The target is a MarR-family DNA-binding transcriptional regulator from Lachnospiraceae. The site to be bound is mostly helical, with a hydrophobic patch, several charged residues and a nearby loop.

Target sequence: MDQKHNVNDITSVGNFISLFYRNGVTNLSHEFAKYDIGYGQIQFLVKLYLQDGLKHDDLTKVVHVDKATTTRAIGKLSDNGYVDVKQDSEDKRIYRVYLTEKAMEIREEVLAIVTSWEDQLLGALTEEESKTLFDLCNKVAIFNQWIEPSSKDNGLT

Starting minibinder, 68 residues: SPLLAAARYAKRYYDYEGLPEIFLEFLVEFARKAKAQGDEETFRALRRQIRERAAEHGLSLDGDPDVQ

The two are predicted to dock like this:
């Protein structure tokens, strides 16, 4: 990266992506410090708030990281009392991750922190511009096979 | 309100995934919390969303009388 690009050049999409990521790391790490939740754990917790009891393998897929990263993040969440890992009742080779009562007690605050950060990040955009940005990001990710189209994806169906 | 911000996040996800019934369950839970907190403005905003989403998707509110 640095060898191929001017370090201060913000004319590439990659430089903007780096800025967005670092802003998220800085701001979300600050907001979540009081819960003893690290940046790498937030995405897993958020996905579980939206759909509890996901398989470990499904979490790896939907967060778009490797299995080792998933194992470490879920292990830390488990150690801090936010999730329980249990064998599936029908297939004992499958492990599912469930939210604890401790995690449920802070669900709305966790989701609100993430939403508020995104609102601040995109504060210069109209609602229509924000939706267009979201749709374009999804189009790029689907083309690269990082994610699958949803049943309601207006950009690819 | 944290409840309204959380509802916006859940809406983005469930609209994208096409899961209106699960989103409605979230809204009902949030509305009940707002009512328990005495936050009438938030409760009314969430109840309006619940009614609109239930009607839009043909979902029943029979089990949730406090938000009807």
């Amino acid at each position: 990266m640095d060898q191929k690009h001017n370090v201060n050049d913000i004319t590439s999409v990659g430089n903007f992506i780096s800025l967005f990521y670092r802003n998220g790391v800085t701001n979300l790490s600050h907001e979540f410090a009081k819960y003893d939740i690290g940046y790498g754990q937030i995405q897993f917790l958020v996905k579980l708030y939206l759909q509890d009891g996901l398989k470990h393998d499904d979490l790896t897929k939907v967060v778009h990281v490797d299995k080792a990263t998933t194992t470490r993040a879920i292990g830390k969440l488990s150690d801090n009392g936010y999730v329980d890992v249990k064998q599936d009742s029908e297939d004992k080779r499958i492990y599912r991750v469930y939210l604890t009562e401790k995690a449920m007690e802070i669900r709305e605050e966790v989701l609100a922190i993430v939403t508020s950060w995104e609102d601040q990040l995109l504060g210069a955009l109209t609602e229509e511009e924000s939706k267009t940005l979201f749709d374009l990001c999804n189009k790029v990710a689907i083309f690269n096979q990082w994610i699958e189209p949803s049943s309601k994806d207006n950009g690819l169906t | 309100s944290p409840l309204l911000a959380a509802a916006r996040y859940a809406k983005r996800y469930y609209d994208y995934e096409g899961l209106p019934e699960i989103f409605l369950e979230f809204l009902v839970e949030f509305a009940r919390k707002a009512k328990a907190q005495g936050d009438e403005e938030t409760f009314r905003a969430l109840r309006r969303q619940i009614r609109e989403r239930a009607a839009e998707h043909g979902l029943s509110l029979d089990g949730d009388p406090d938000v009807q």

Every structure and every effect on binding here comes from computation, not experiment. Each variant is made from, and compared with, the best design so far, which we call the template. Changes are always in the binder and are kept only when the prediction improves. At the start, the binder's first helix lies across target V46, L50, L111 and T115 and reaches F134, while its second helix meets target R107 and E108.

Binder L3 and F30 both rest against target E108. Could I trouble you to assess whether L3F+F30Y makes a better or a worse binder? A worse one, by prediction. The variant has no reliable placement on the target, so we cannot read its contacts or blame either change alone.

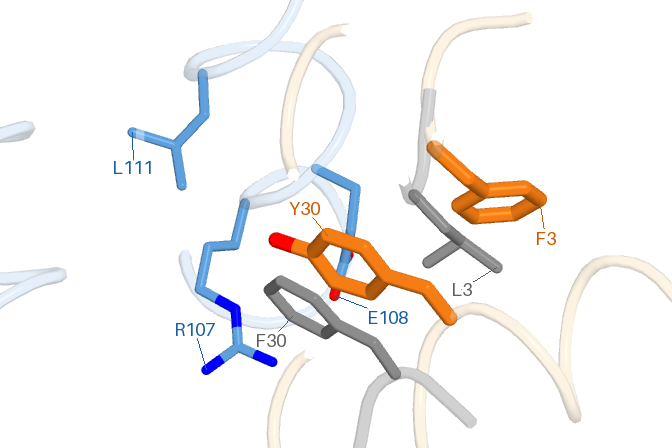
L3F+F30Y is shown near target R107, E108 and L111, with old side chains in gray, new ones in orange and target residues in blue. Here and below, any dashes link polar atoms that lie close in one sampled model; only those that persist from model to model count as bonds in the text.

Binder Y14 touches target L50 and hydrogen-bonds to its backbone, while F30 touches target E108. Is Y14V+F30Y likely to make the binder stickier? No, it is predicted to be less sticky, and its pose is uncertain. Valine cannot supply tyrosine's side-chain hydrogen bond, though F30Y may also contribute.

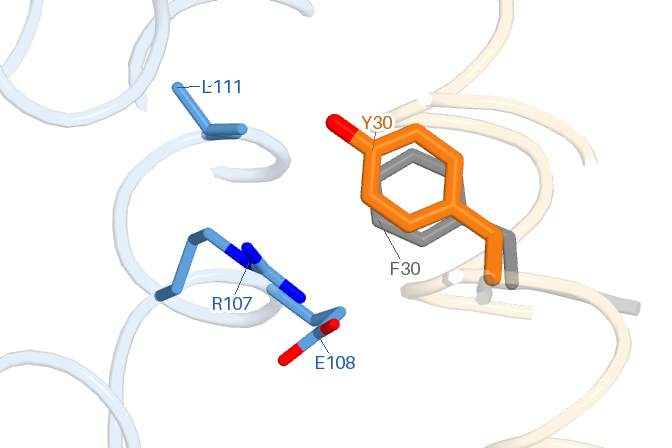
F30Y is shown beside target R107, E108 and L111.

Binder Y9 sits among target V46, L50, L111 and V114. Does Y9L make the association less stable? Yes, the modelled association is less stable, with no dependable pose. Leucine is hydrophobic too, but probably lacks the reach and broad ring needed to cover this patch.

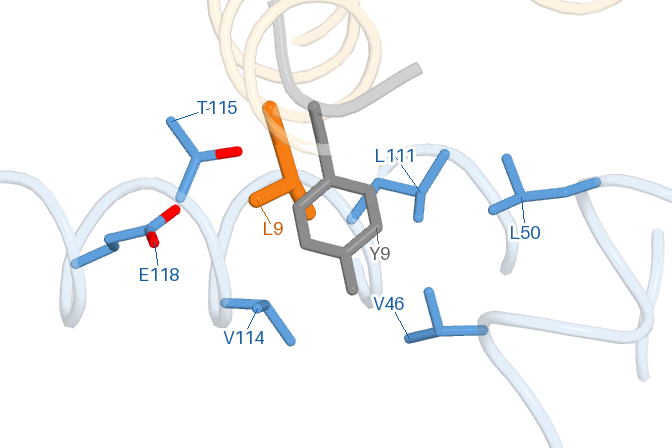
Y9L is shown among target V46, L50, L111 and V114.

Binder Y13 leans on target L50, and E29, in the second helix, forms a salt bridge with target R107. Does Y13L+E29V give a better or a worse binder? A worse one, the computation says, and it cannot place the variant confidently. Losing the ring, the charge pair or both could be responsible.

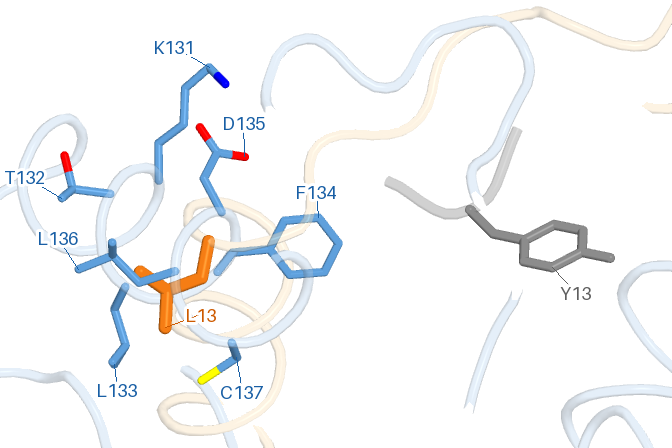
Y13L is shown with the variant laid onto the template's pose, alongside target residues K131 through C137.

Binder Y16 touches target F134, N138 and S150, hydrogen-bonding to N138 and making a backbone hydrogen bond with S150. Its neighbour E17 only grazes target S150 and S151. Is Y16F+E17D likely to be stickier? No, it is expected to be less sticky, and no clear binding arrangement emerges. The missing hydroxyl may matter, but we cannot separate it from the shortened acid.

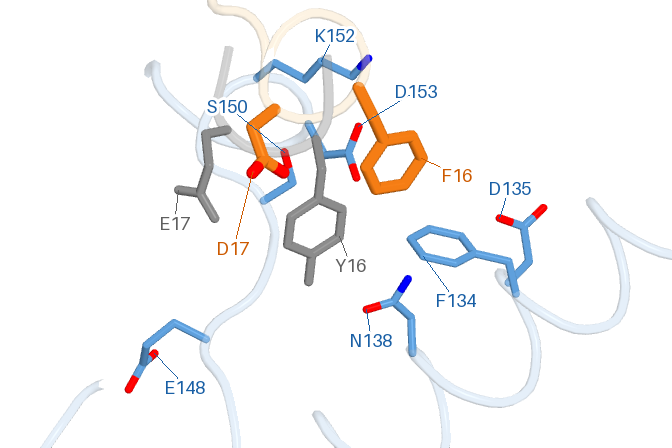
Y16F+E17D is shown near target F134, N138, S150 and K152.

Binder Y16 still has those contacts, while R53, in the third helix, has no regular partner on the target. Does Y16R+R53Y make the association less stable? No, it is predicted to be more stable, and this becomes the template. R16 keeps both hydrogen bonds and the packing against target F134 and N138. Elsewhere, binder K33 no longer sits close to the like-charged target R107. A positive charge at position 16 may suit the nearby acidic target residues, although R53Y could share the credit.

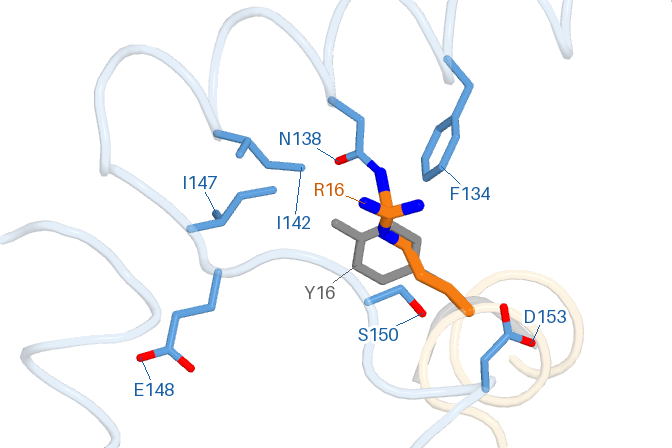
Y16R is shown near target F134, N138, E148, S150 and D153.

Return to binder F30, against target E108. Would you judge F30Y alone to give a better or a worse binder? The prediction is worse. Y30 touches both R107 and E108 on the target, so lost contact is not the explanation. Perhaps the added hydroxyl gives up water without finding a good partner.

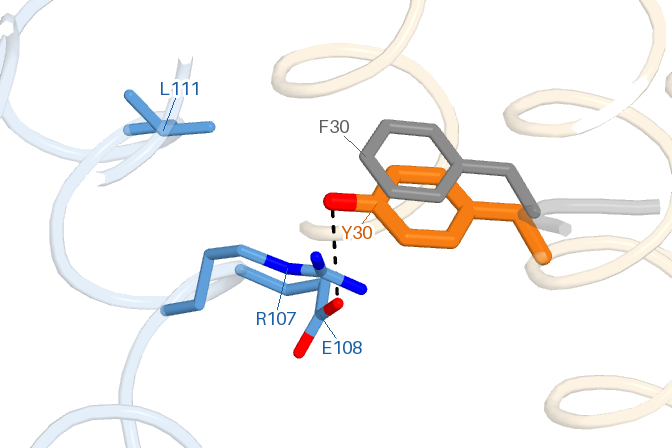
F30Y is shown with target R107, E108 and L111.

Binder P2, at the start of the first helix, also lies against target E108, as F30 does. Is P2I+F30R likely to make the binder stickier? No, it is computed to be far less sticky, with no trustworthy pose. Arginine might pair with target E108, but it could also be repelled by target R107, and replacing the proline may have its own cost.

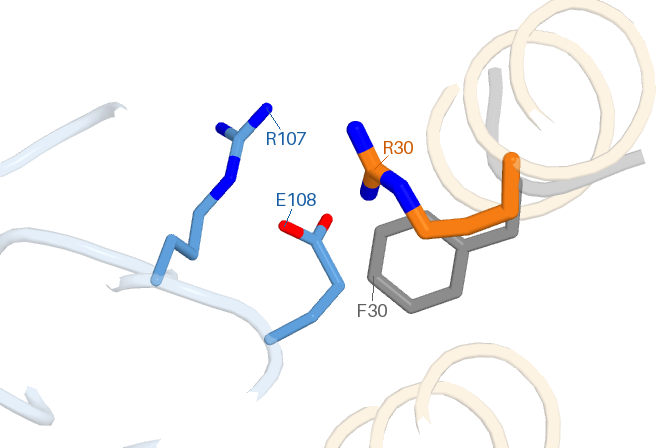
F30R is shown beside target R107 and E108.

Binder Y14 holds target L50 through packing and a hydrogen bond, while binder R16 meets target F134, N138 and S150. Does Y14F+R16Y make the association less stable? Yes, it is predicted to be less stable. F14 still touches L50 but has no hydroxyl to offer its backbone, and Y16 retains only the contact with F134. The lost hydrogen bonds, the lost charge or both may account for the decline.

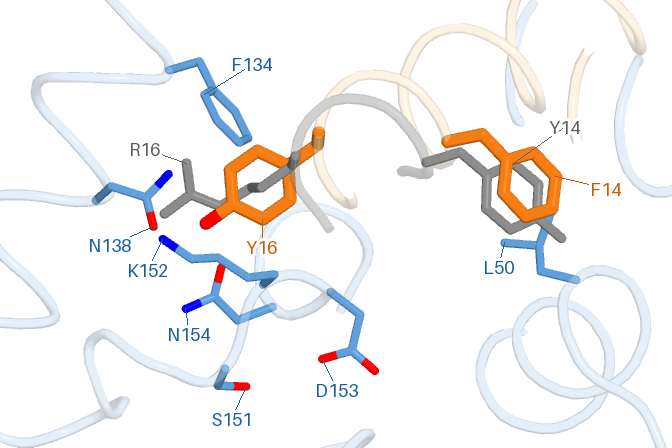
Y14F+R16Y is shown near target L50, F134, N138 and S151 through N154.

Binder E29 pairs with target R107. Does E29Y give a better or a worse binder? A far worse one in the model, which cannot settle on a placement. Both valine and tyrosine here have appeared in losing variants, and this single change suggests that the negative charge facing R107 matters.

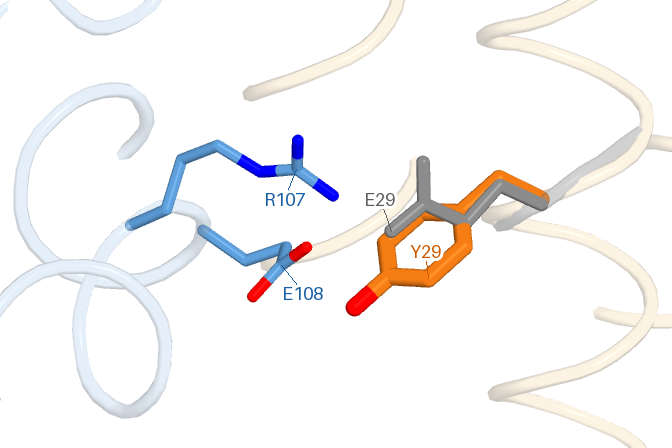
E29Y is shown near target R107 and E108, with the variant laid onto the template's pose.

Binder A5 touches target A112 and T115, with a backbone hydrogen bond to T115, while binder L19, in a loop, makes no lasting target contact. Is A5G+L19Q likely to be stickier? Yes, by prediction, and both changes enter the template. G5 keeps the hydrogen bond but loses the packing, and Q19 stays off the interface. Binder P2 gains contact with target E109, while binder R12 loses its salt bridge to target E118. These contacts do not readily explain the gain.

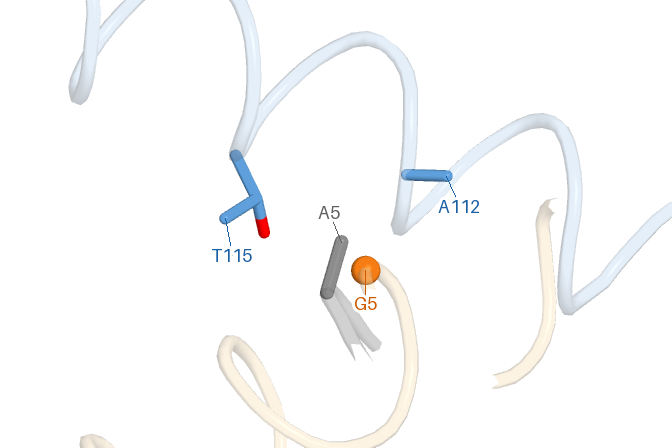
A5G is shown beside target A112 and T115.

Binder F23, in the second helix, has no consistent contact with the target. Does F23G make the association less stable? No, the computed association is more stable, and G23 joins the template. It remains away from the interface, but binder R12 now rests against target E118, and both R12 and R16 form salt bridges with that acid. Removing the ring may let the binder's helices settle differently.

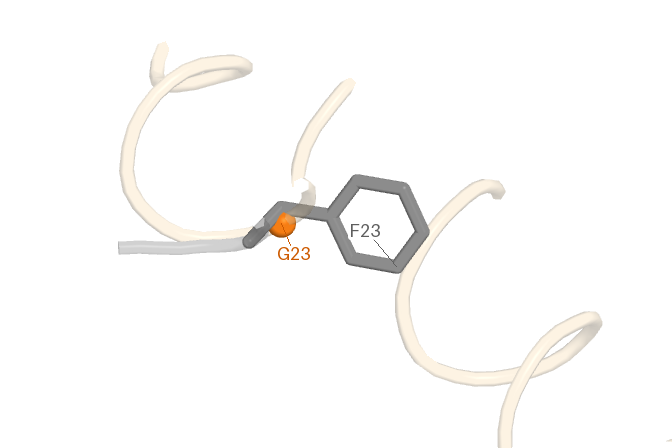
F23G is shown, with no target residue close enough to be drawn.

Binder P2 touches target E108 and E109, binder D15 has no regular partner, and binder R16 pairs with target E118 while leaning on F134. Would you call P2I+D15K+R16A a better or a worse binder? It is predicted to be far worse. I2 keeps the proline's contacts and K15 finds no partner, while A16 loses E118 and F134 and touches target D153 instead. Losing the long, charged arginine is a plausible cause, though P2I has now appeared in two large declines.

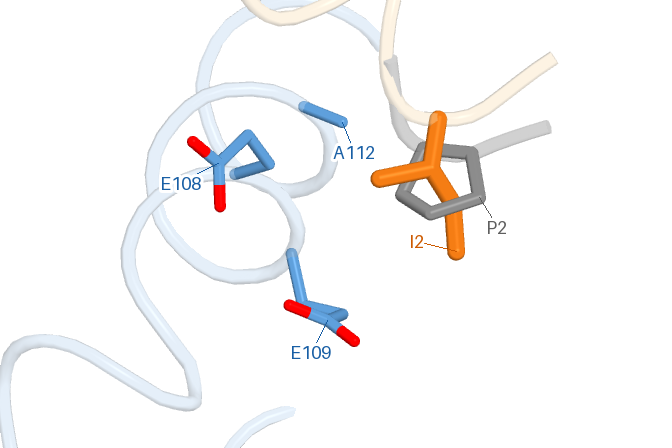
P2I is shown beside target E108, E109 and A112.

In the binder's first helix, L3 rests on target E108, G5 only skims target L111, A112 and T115, and A10 has no lasting contact. Is L3F+G5A+A10V likely to be stickier? Yes, it is modelled as stickier and becomes the template. F3 stays against E108, the restored A5 meets A112, and V10 brushes L111. Binder F30 gains contact with target R107, and binder K33 hydrogen-bonds to the backbone of target M104. In exchange, binder R8 and R12 lose packing against target T115 and E118, respectively, and R16 loses its salt bridge. Fuller hydrophobic side chains may seat the helix better, but no single change can take the credit.

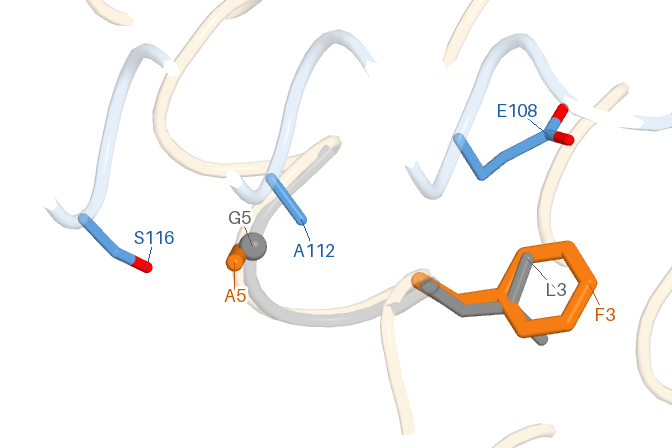
L3F+G5A is shown near target E108, A112 and S116.

Binder R16 now rests only against target F134. Does R16Y alone make the association less stable? Yes, the predicted association is less stable. Y16 touches target F134 and N138 and makes a backbone hydrogen bond with S150, while binder F30 loses contact with target R107. The added contacts do not bring a gain, perhaps because arginine's charge helps near the target's acids even without a persistent salt bridge.

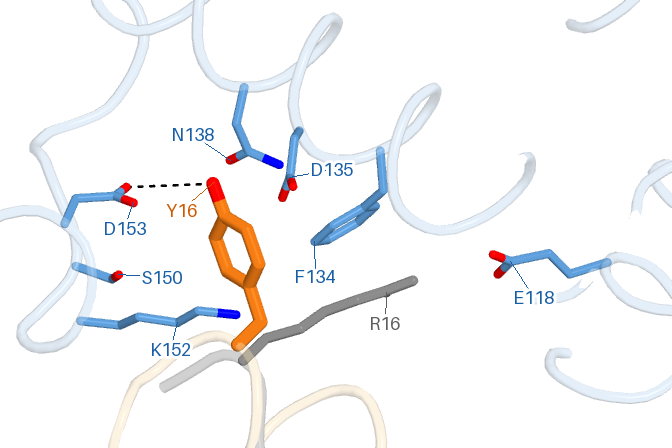
R16Y is shown near target E118, F134, D135, N138 and S150.

Binder F3 lies against target E108, binder R16 against target F134, and binder E25, in the second helix, stays off the interface. Does F3L+R16Y+E25Q give a better or a worse binder? A far worse one, by computation. L3 keeps the E108 contact, and Y16 touches target F134, N138 and S150, with hydrogen bonds to the last two. Binder F26 replaces F30 against target R107, binder P2 loses target E108, and binder K33 loses its hydrogen bond to target M104. The drop exceeds that for R16Y alone, suggesting that F3L, E25Q or both add to the cost.

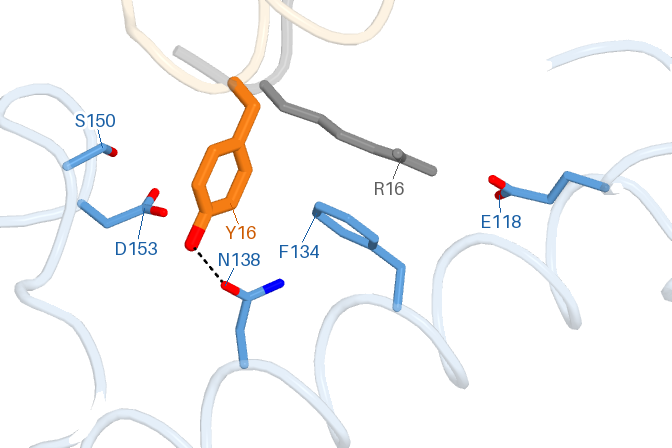
R16Y is shown with target E118, F134, N138, S150 and D153.

The best design overall is the template produced by L3F+G5A+A10V. It is predicted to bind far better than the start, with a confidently modelled interface. Position 5 is back to alanine, so the net difference is L3F+A10V+Y16R+L19Q+F23G+R53Y.

Final sequence: SPFLAAARYVKRYYDREGQPEIGLEFLVEFARKAKAQGDEETFRALRRQIREYAAEHGLSLDGDPDVQ

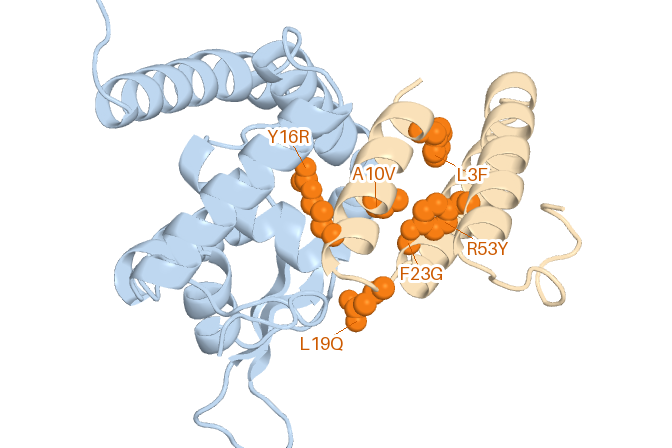
The whole final complex is shown with the target in pale blue, the binder in pale orange and the side chains that differ from the start as orange spheres.

So what does this target want from a binder? The predictions favor a first helix that presents tyrosines to the hydrophobic patch: Y9 against target V46, L50, L111 and T115, with Y13 and Y14 on L50 and the Y14 hydroxyl bonded to its backbone. Only Y9 among these is tested alone. Small binder residues, A5 and A6, lie close against the target helix, while binder P2 and F3 cover target E108. Positive charge appears to suit the rest of this helix, where binder R8 and R12 pair with target D119, and arginine is preferred to tyrosine at position 16, beside target F134.

On the second helix, the predictions favor an acid at position 29 facing target R107 and phenylalanine at position 30, with binder K33 pairing with target E108. They also favor glycine over phenylalanine at position 23, outside the interface. They argue against shrinking Y9 to leucine, adding a hydroxyl to F30, or giving up the charge of E29 or R16. Less certainly, because those changes come only in combinations, they also argue against replacing P2, Y13 or Y14.